# A nanobody interface on an SMI1/KNR4 family protein

A tyrosine in the target's N-terminal loop region marked one side of this site, where framework and CDR2 residues of the starting nanobody gathered around it. The target was an SMI1/KNR4 family protein from Flavobacteriales. All structures and outcomes were computed by structure prediction, and none was measured in an assay.

Target sequence: MKIFFENYADDLQVETELPLEGSLSQAIEIFHNLPDYDGSYIGLMNQDGNTVQISKYDRFLFLVEIPVYQEQASYSVLFTYFQVMQLLEDLYKGFDPYNIKGLKFEQYLNQKATK

Starting nanobody: EVQVVESGGGLVQPGGSLRLSCAASGFTSSFSDVYVAWYRQAPGNQHERVAIILDSGSTYYRDSVKGRFTISRDNAKNTGYLQMNSLKSEDTAVYYCATYERLTGNSRIGIKYWGQGTQVTVSS

The predicted pose of the binder on its target:
């Protein structure tokens, strides 16, 4: 698994374009260090180039996303901490991100900008 | 299409100040919904982010520039700024504005758009 991430609070990152090979324990450490601020995330890329990003949504929940860049959209679901921990383990065992339960297609809706 | 244009670079003595501007337009969303970041790259080095301002107005800085640089935004003018004070020779680089347009309103995944860069040279 390759890792890319952003931790704005600690000013630490690995760019999405240059992901680094990382172990499950390294992924868990990055995930545990994510601050409560908007924008910080961990991304995981498998050998097929399929990615999943995980970010803090609120005090208890995490947003899990698979990007659809060409449509400016993502497949997403809200997970608890323990669901994320299980997902991280499963991804390192070869679990396909597209088999994540509860994914919903969400597209950028610029309703405000059209006013 | 998205356009990002930097200005305000130049030659300055150590201890001096510069203000960089980043004019950006053409987003699927609006400028008020994007992140604005400043990166720099010296010859032979990888680029590094020096500051970012989120759509919320929250700001984050690289440790080496904390207390010297201030990032800001004026959403009415579709413009981001980097005020650089107490400049040092190690601040010499090409400075790039990057804007980060999220894939959805809740997403942390985004598309990054780069400007062409503006040279900052700190030399006595």
């Amino acid at each position: 698994m390759k890792i890319f991430f952003e931790n704005y609070a600690d000013d630490l990152q690995v760019e999405t374009e240059l992901p680094l090979e990382g172990s499950l324990s390294q992924a868990i450490e990055i995930f545990h260090n994510l601050p409560d601020y908007d924008g910080s995330y961990i991304g995981l890329m498998n050998q097929d180039g399929n990615t999943v990003q995980i970010s803090k949504y609120d005090r208890f929940l995490f947003l899990v996303e698979i990007p659809v860049y060409q449509e400016q959209a993502s497949y997403s679901v809200l997970f608890t901490y323990f669901q994320v921990m299980q997902l991280l383990e499963d991804l390192y065992k070869g679990f396909d991100p597209y088999n994540i339960k509860g994914l919903k297609f969400e597209q950028y809706l610029n309703q405000k900008a059209t006013k | 299409e998205v356009q990002v244009v930097e200005s305000g670079g130049g030659l300055v003595q150590p201890g001096g100040s510069l203000r960089l501007s980043c004019a950006a337009s053409g987003f699927t969303s609006s400028f008020s919904d994007v992140y604005v970041a400043w990166y720099r790259q010296a010859p032979g080095n990888q680029h590094e982010r020096v500051a970012i301002i989120l759509d919320s107005g929250s700001t984050y800085y690289r440790d080496s520039v904390k207390g010297r640089f201030t990032i800001s935004r004026d959403n009415a003018k579709n413009t981001g700024y980097l005020q650089m004070n107490s400049l040092k020779s190690e601040d010499t680089a090409v400075y790039y504005c990057a804007t980060y347009e999220r894939l959805t309103g809740n997403s942390r995944i985004g598309i990054k758009y780069w400007g062409q860069g503006t040279q900052v040279t700190v030399s006595s």

Numbering runs sequentially along each chain, without an antibody scheme. Every mutation was made in the binder, on the best design so far.

## CDR2, CDR3 and CDR1 along the target's loops and strands

The first variant changed tyrosine 60 to valine in CDR2, with glycine 105 to proline and arginine 108 to valine in CDR3. Tyr60 had rested on target Tyr8 and Tyr37, and Gly105 had grazed target Tyr108. Arg108 had touched target Ser55 and made a backbone hydrogen bond to target Glu65. Given these mutations, the binder was predicted to bind better, and all were kept. Val60 met target Tyr8 and Asp11, Pro105 settled on target Tyr108, and Val108 lay against target Gly39 and Ser55. Binder His47 also gained a hydrogen bond to target Glu15. Compact side chains and a stiffer loop may have helped, though no single mutation could be credited.

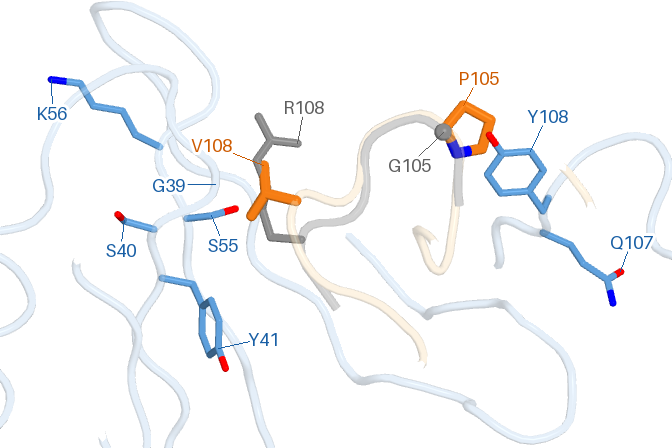
Arginine 108 to valine and glycine 105 to proline near target Gly39, Ser55 and Tyr108, with old side chains gray, new ones orange and target residues blue. Each close-up shows one of several predicted models, with close polar atoms joined by dashes; the text follows the consensus of the predictions, so the two can differ.

Arginine 102 to isoleucine, proline 105 to lysine and serine 107 to aspartate came together in CDR3. The Arg102 backbone had hydrogen-bonded to target Gln72, Pro105 had leaned on target Tyr108, and Ser107 had hydrogen-bonded to target Glu65. Following these mutations, the binder was expected to bind far less tightly. It could not be placed reliably, but repulsion between Asp107 and target Glu65 was one possible cause.

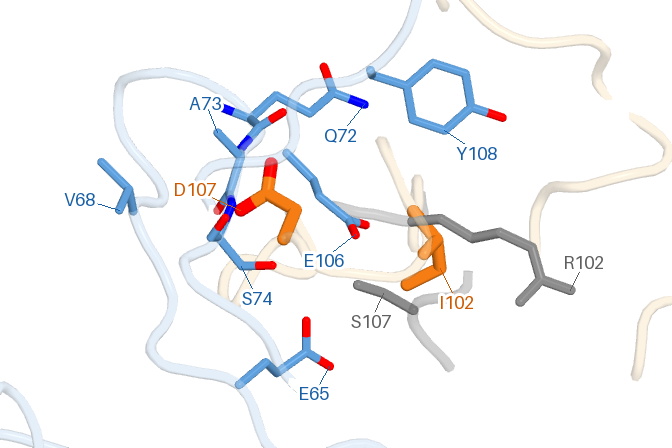
Serine 107 to aspartate and arginine 102 to isoleucine, laid onto the earlier pose near target Glu65 and Gln72.

Another variant paired serine 29 to asparagine in CDR1 with arginine 102 to serine. Ser29 had touched target Tyr108, while Arg102 had its backbone bond to target Gln72. The predicted affinity trailed far behind that of the best design so far. No dependable complex emerged to explain why, and a backbone bond need not depend on the side chain.

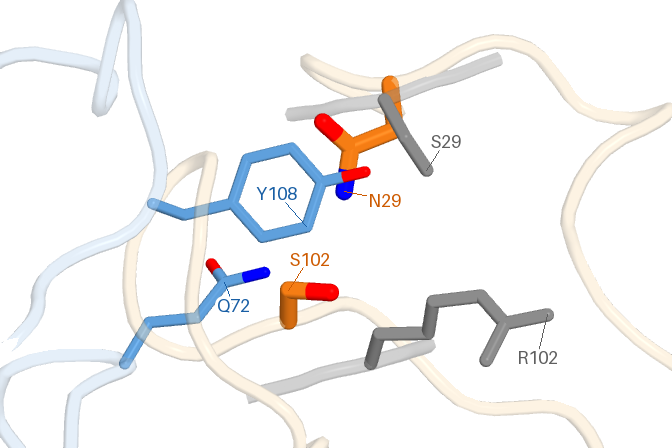
Arginine 102 to serine and serine 29 to asparagine, overlaid on the earlier pose beside target Gln72 and Tyr108.

Tyrosine 35 to aspartate in CDR1 accompanied serine 107 to glycine. Tyr35 had lain against target Tyr8, and Ser107 had hydrogen-bonded to target Glu65. Once both mutations were in the sequence, computed affinity was higher, and they were carried forward. Neither new residue made much contact, but binder Val108 and Ile109 gained backbone hydrogen bonds to target Glu65, and binder Ile111 shifted from target Gln72 to Tyr69. Glycine may have let CDR3 settle against the strand, although its effect was not isolated.

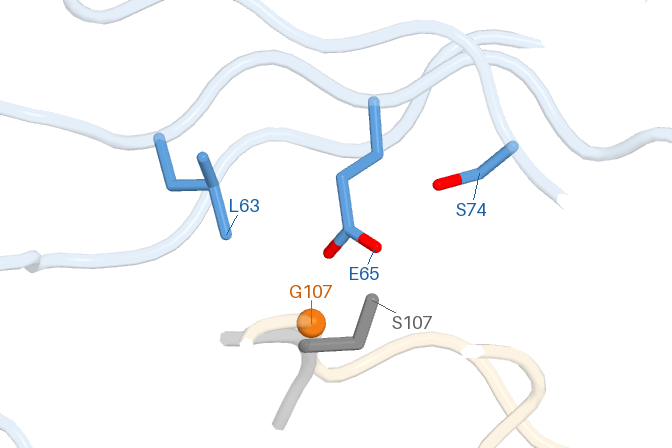
Serine 107 to glycine beside target Leu63, Glu65 and Ser74.

Valine 60 to tyrosine restored the starting residue where valine had touched target Tyr8 and Asp11. Modelled engagement of the target waned. Tyr60 reached target Tyr8 and Tyr37 and hydrogen-bonded to target Asp38, but binder Arg49 lost its salt bridge to target Asp11 and binder Leu54 left target Tyr8. The larger ring seemingly cost its neighbours more than its new bonds repaid.

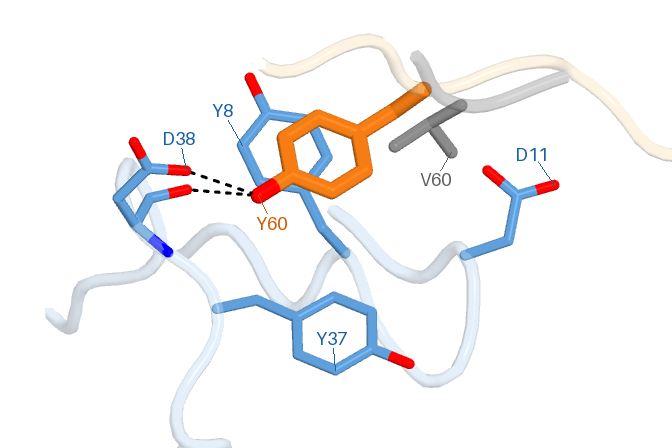
Valine 60 to tyrosine among target Tyr8, Asp11, Tyr37 and Asp38.

## Around target Tyr69, Gln72 and Tyr108

Isoleucine 111 to asparagine altered a CDR3 residue that had rested on target Tyr69, in a helix. With this mutation the binder was predicted to bind far worse. No reliable pose remained, which suggested that the aromatic ring needed a nonpolar partner here.

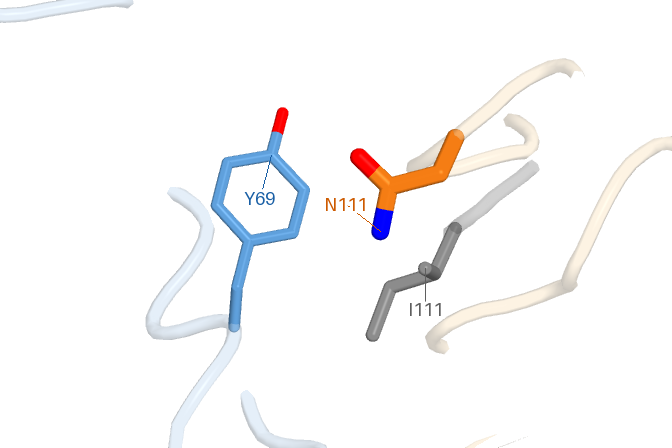
Isoleucine 111 to asparagine beside target Tyr69.

Threonine 28 to glutamine and aspartate 33 to valine in CDR1 joined threonine 104 to serine in CDR3. Thr28 had hydrogen-bonded to target Gln72 and touched target Leu109, Asp33 had brushed target Tyr108, and Thr104 had met target Ala73 and Glu106. Following these mutations, the binder was expected to bind about as tightly as before, and they were not kept. Gln28 preserved the hydrogen bond, Val33 stayed peripheral, and Ser104 touched target Glu106 and Gln107. Similar roles probably explained the tolerance, although binder Glu101 lost its hydrogen bond to target Gln72.

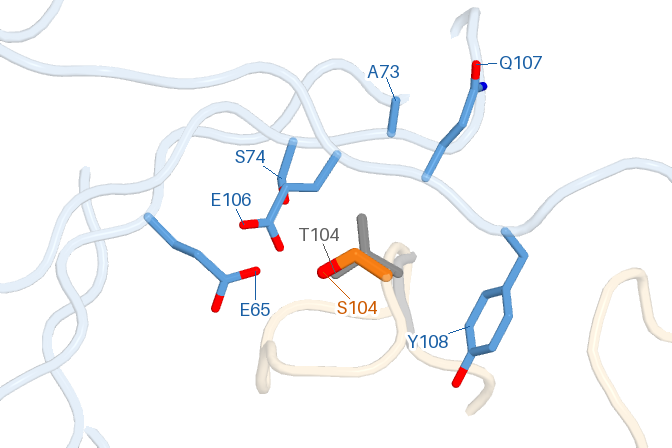
Threonine 104 to serine near target Ala73, Glu106 and Gln107.

Glutamate 101 to threonine replaced the CDR3 side chain that had hydrogen-bonded to target Gln72. Its computed affinity fell far short of the best design so far, and the binder's position became uncertain. Since the previous variant had lost that bond without penalty, Glu101 may also have supported the loop's shape.

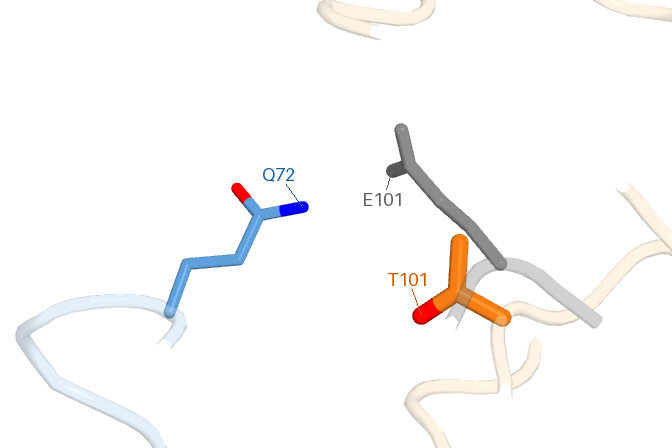
Glutamate 101 to threonine, laid onto the earlier pose beside target Gln72.

Proline 105 to glutamate came with valine 108 to arginine. Pro105 had touched target Tyr108, and Val108 had covered target Gly39, Tyr41 and Ser55. Once these were in place, predicted affinity was lower. Glu105 found no steady partner, Arg108 did not retain the contact with target Ser55, and binder Ile109 lost its backbone bond to target Glu65. Long, charged side chains probably fitted this stretch less snugly.

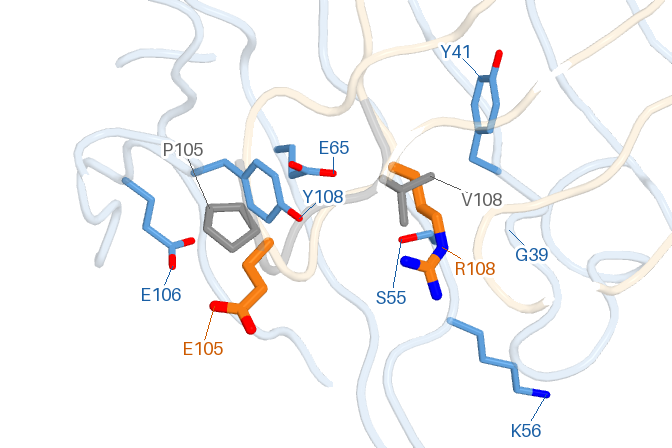
Valine 108 to arginine and proline 105 to glutamate near target Gly39, Tyr41, Ser55 and Tyr108.

Serine 29 to tryptophan enlarged a CDR1 residue that had touched target Tyr108. Predicted engagement weakened sharply. Trp29 reached target Tyr108 and Leu109, while polar contacts rearranged elsewhere: target Glu65, for example, exchanged its bond to the binder's Ile109 backbone for one to binder Thr104. The bulky ring may have shifted the binder, but the contacts did not explain so large a decline.

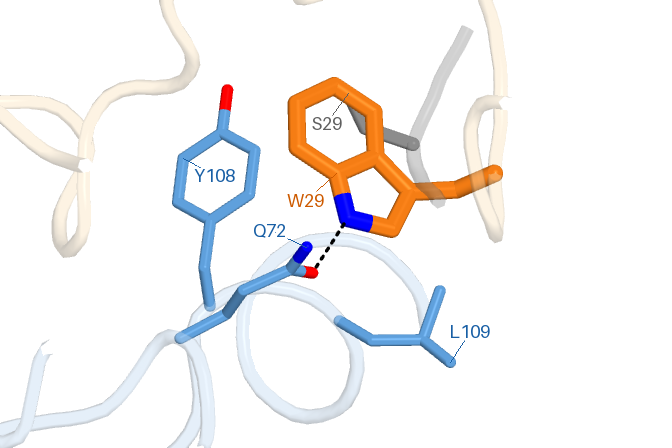
Serine 29 to tryptophan beside target Gln72, Tyr108 and Leu109.

## The middle of CDR3 and the CDR2 flank

Valine 60 to tryptophan, threonine 104 to tyrosine and glycine 107 to glutamate were combined. Val60 had touched target Tyr8 and Asp11, Thr104 had met target Ala73 and Glu106, and Gly107 had skimmed target Leu63 and Glu65. Given this set, the binder was predicted to bind much worse. No trustworthy pose was found. Crowding was a plausible cause, as was a new negative charge beside target Glu65.

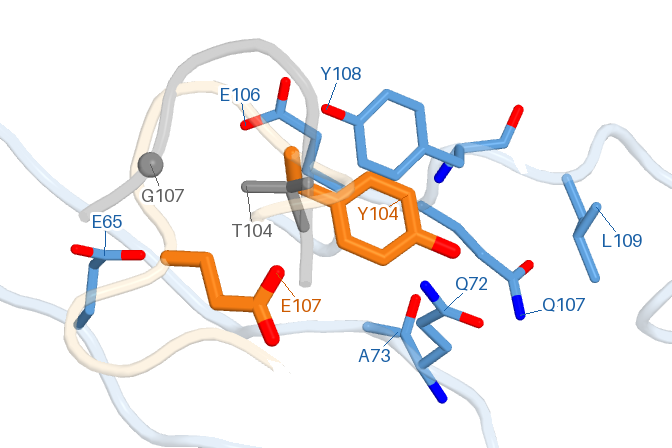
Threonine 104 to tyrosine and glycine 107 to glutamate, overlaid on the earlier pose near target Glu65, Ala73 and Glu106.

The next variant changed arginine 102 to glycine, leucine 103 to isoleucine and isoleucine 111 to leucine. Arg102 by then only grazed target Tyr108, Leu103 sat among target Pro67, Tyr69, Gln72 and Ala73, and Ile111 lay on target Tyr69. Following these mutations, modelled binding was far less tight, with no dependable placement. Altered branching may have spoiled the fit around target Tyr69, or glycine may have loosened the loop.

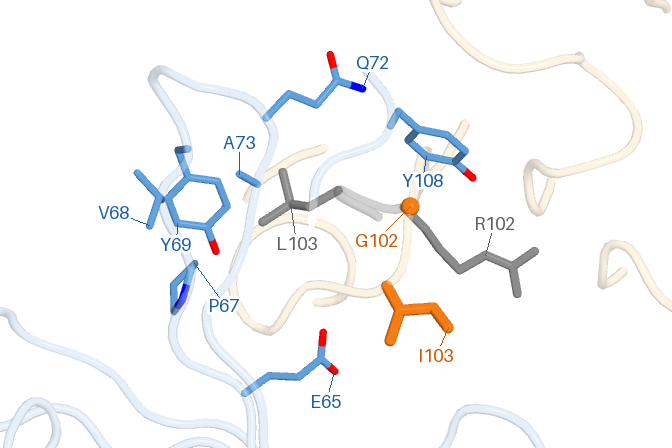
Leucine 103 to isoleucine and arginine 102 to glycine, laid onto the earlier pose near target Pro67, Tyr69, Gln72 and Tyr108.

Tyrosine 61 to tryptophan in CDR2 accompanied threonine 104 to tyrosine and valine 108 to tryptophan. Tyr61 had brushed target Asp11, Thr104 had touched target Ala73 and Glu106, and Val108 had covered target Gly39, Tyr41 and Ser55. The expected affinity lay far below that of the best design so far. The complex could not be modelled with confidence, perhaps because CDR3 lacked room for large rings against the strands.

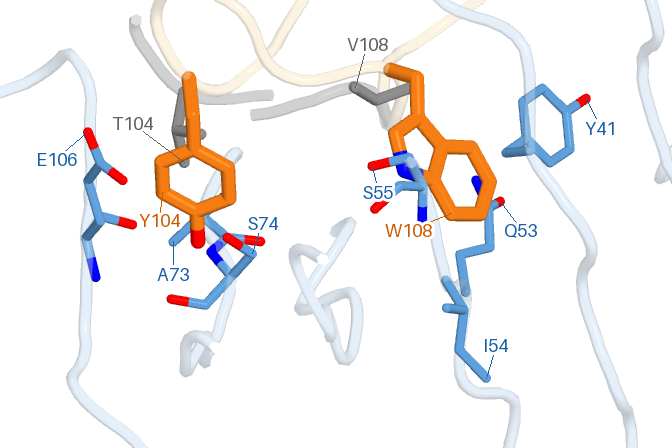
Valine 108 to tryptophan and threonine 104 to tyrosine, overlaid on the earlier pose near target Tyr41, Ser55, Ala73 and Glu106.

Tyrosine 61 to arginine, arginine 102 to aspartate and leucine 103 to isoleucine followed. Tyr61 and Arg102 had lightly touched target Asp11 and Tyr108 respectively, whereas Leu103 had nestled among target Pro67, Tyr69, Gln72 and Ala73. Once these were in the sequence, computed affinity was lower. Arg61 and Asp102 remained marginal, Ile103 missed target Tyr69, and binder Glu101 and Ile109 lost their hydrogen bonds. Leucine's shape may have suited the site better, though that mutation was not tested alone.

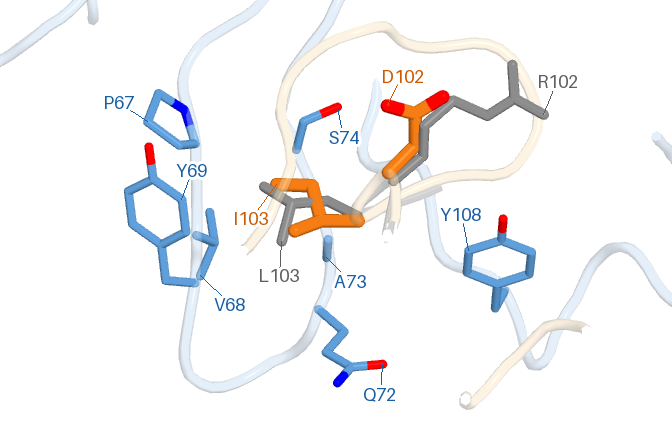
Leucine 103 to isoleucine and arginine 102 to aspartate near target Pro67, Tyr69, Gln72 and Tyr108.

## The base of CDR3

Glycine 110 to threonine added a side chain where the binder had only grazed target Tyr69. Predicted engagement intensified, and the mutation was kept. Thr110 itself still made little contact. Elsewhere, binder Lys112 gained a salt bridge to target Glu17 and binder Thr28 moved from target Leu109 to Tyr108, while binder Ile109 lost its backbone bond to target Glu65. The benefit was probably indirect, through a more restrained loop.

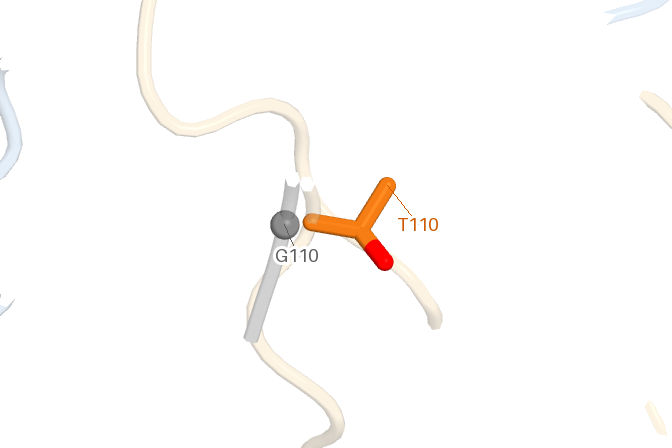
Glycine 110 to threonine, with no target residue close enough to be drawn.

Tyrosine 100 to leucine was paired with lysine 112 to arginine. Tyr100 had scarcely reached target Tyr8, and Lys112 had formed the salt bridge to target Glu17. With this pair, the binder was predicted to bind far worse, and its placement was unreliable. Arginine preserved the charge, so its different shape or the loss of aromatic support under CDR3 may have been responsible.

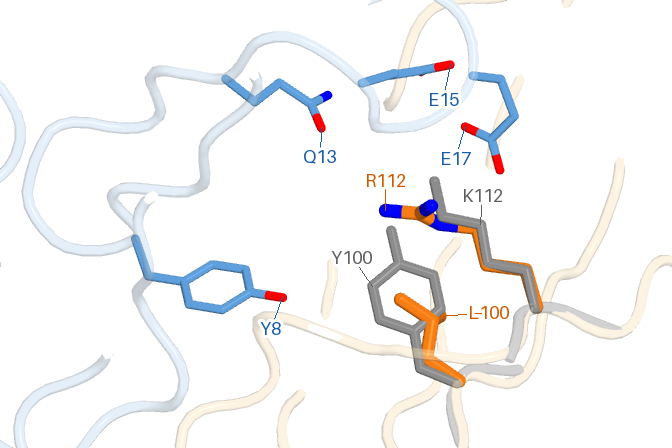
Lysine 112 to arginine and tyrosine 100 to leucine, laid onto the earlier pose near target Tyr8, Glu15 and Glu17.

## Packing around target Tyr8 and under CDR3

Isoleucine 52 to tyrosine changed a CDR2 residue that had pressed against target Tyr8. Following this mutation, the binder was expected to bind much less tightly. No credible pose resulted, possibly because the ring overfilled the space beside the target's tyrosine.

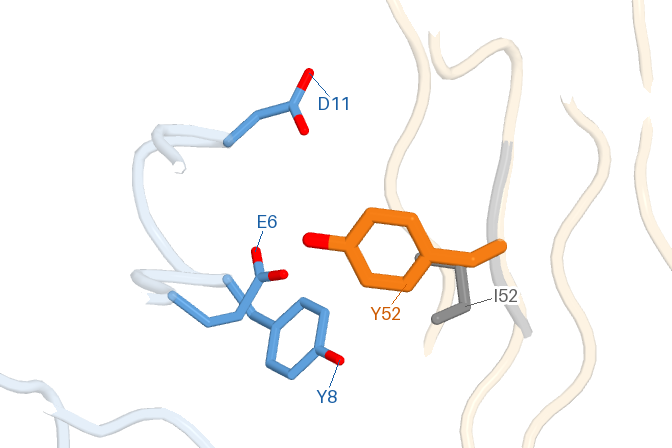
Isoleucine 52 to tyrosine, overlaid on the earlier pose near target Glu6, Tyr8 and Asp11.

Valine 60 to tryptophan came with threonine 104 to leucine. Val60 had touched target Tyr8 and Asp11, and Thr104 had met target Ala73, Ser74 and Glu106. The pair's modelled affinity trailed that of the best design so far by a wide margin. Trp60 kept valine's partners, Leu104 traded target Ala73 for Glu65, and binder Arg49 lost its salt bridge to target Asp11. That bridge had also vanished with Tyr60, suggesting that large rings at this position disturbed it.

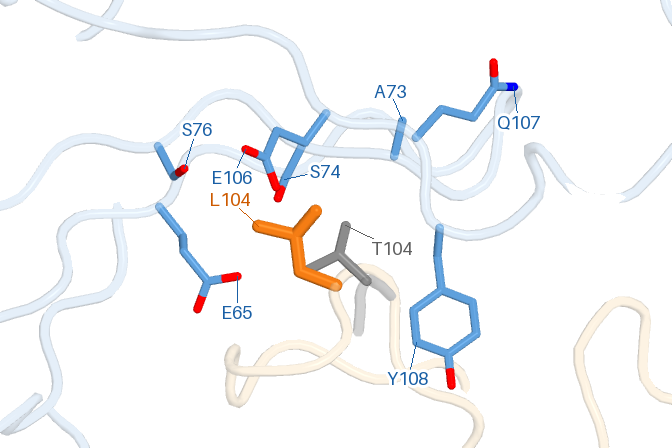
Threonine 104 to leucine near target Glu65, Ala73, Ser74 and Glu106.

Valine 60 to isoleucine joined leucine 103 to phenylalanine and isoleucine 111 to leucine. Val60 had met target Tyr8 and Asp11, Leu103 had touched target Pro67, Tyr69 and Gln72, and Ile111 had rested on target Tyr69. Once these were introduced, predicted affinity was far lower, and no reliable complex remained. All the replacements were hydrophobic, so size and shape likely mattered.

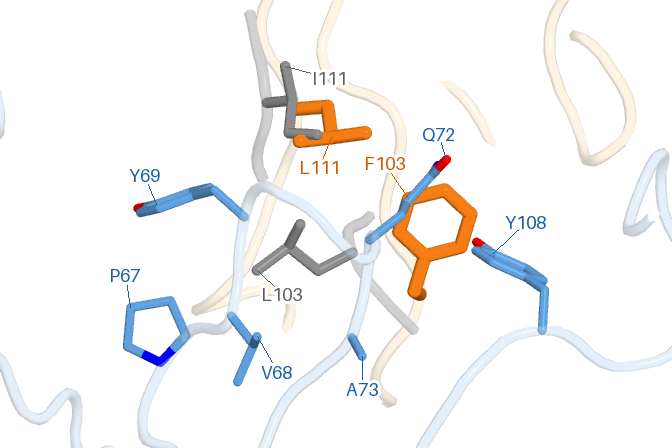
Leucine 103 to phenylalanine and isoleucine 111 to leucine, laid onto the earlier pose near target Pro67, Tyr69 and Gln72.

## The whole interface

The best design overall carried tyrosine 35 to aspartate, tyrosine 60 to valine, glycine 105 to proline, serine 107 to glycine, arginine 108 to valine and glycine 110 to threonine. It was predicted to bind far better than the start, through a confidently modelled interface.

Final sequence: EVQVVESGGGLVQPGGSLRLSCAASGFTSSFSDVDVAWYRQAPGNQHERVAIILDSGSTVYRDSVKGRFTISRDNAKNTGYLQMNSLKSEDTAVYYCATYERLTPNGVITIKYWGQGTQVTVSS

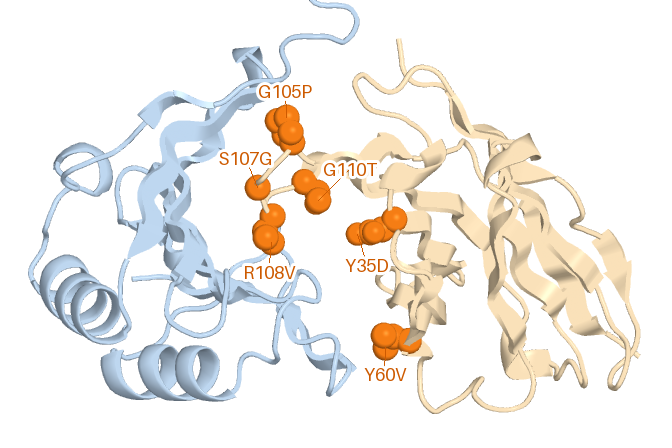
The whole final complex, with the target pale blue, the binder pale orange and side chains that differ from the start as orange spheres.

The predictions favored closely fitting aliphatic side chains against the target's tyrosines. Binder Ile52, Leu54 and Val60 surrounded target Tyr8, and binder Leu103, Ile109 and Ile111 surrounded target Tyr69. Binder Val108 lay on target Tyr41, while target Tyr108 took the binder's Pro105 and small Ser29. Polar partners completed the site: binder Arg49 for target Glu6 and Asp11, binder His47 for target Glu15, binder Lys112 for target Glu17, and binder Thr28 and Glu101 for target Gln72. The favored CDR3 also had a small residue at 104, glycine at 107 and threonine at 110.

Single mutations argued against large rings at binder positions 29, 52 and 60, threonine at 101 and asparagine at 111. Combined mutations argued, less certainly, against bulk at 104 and 108, charge at 105, acids at 107, and replacing Arg102 or Leu103. Overall, the predictions favored compact side chains that left neighbouring contacts intact over larger ones that reached more of the target.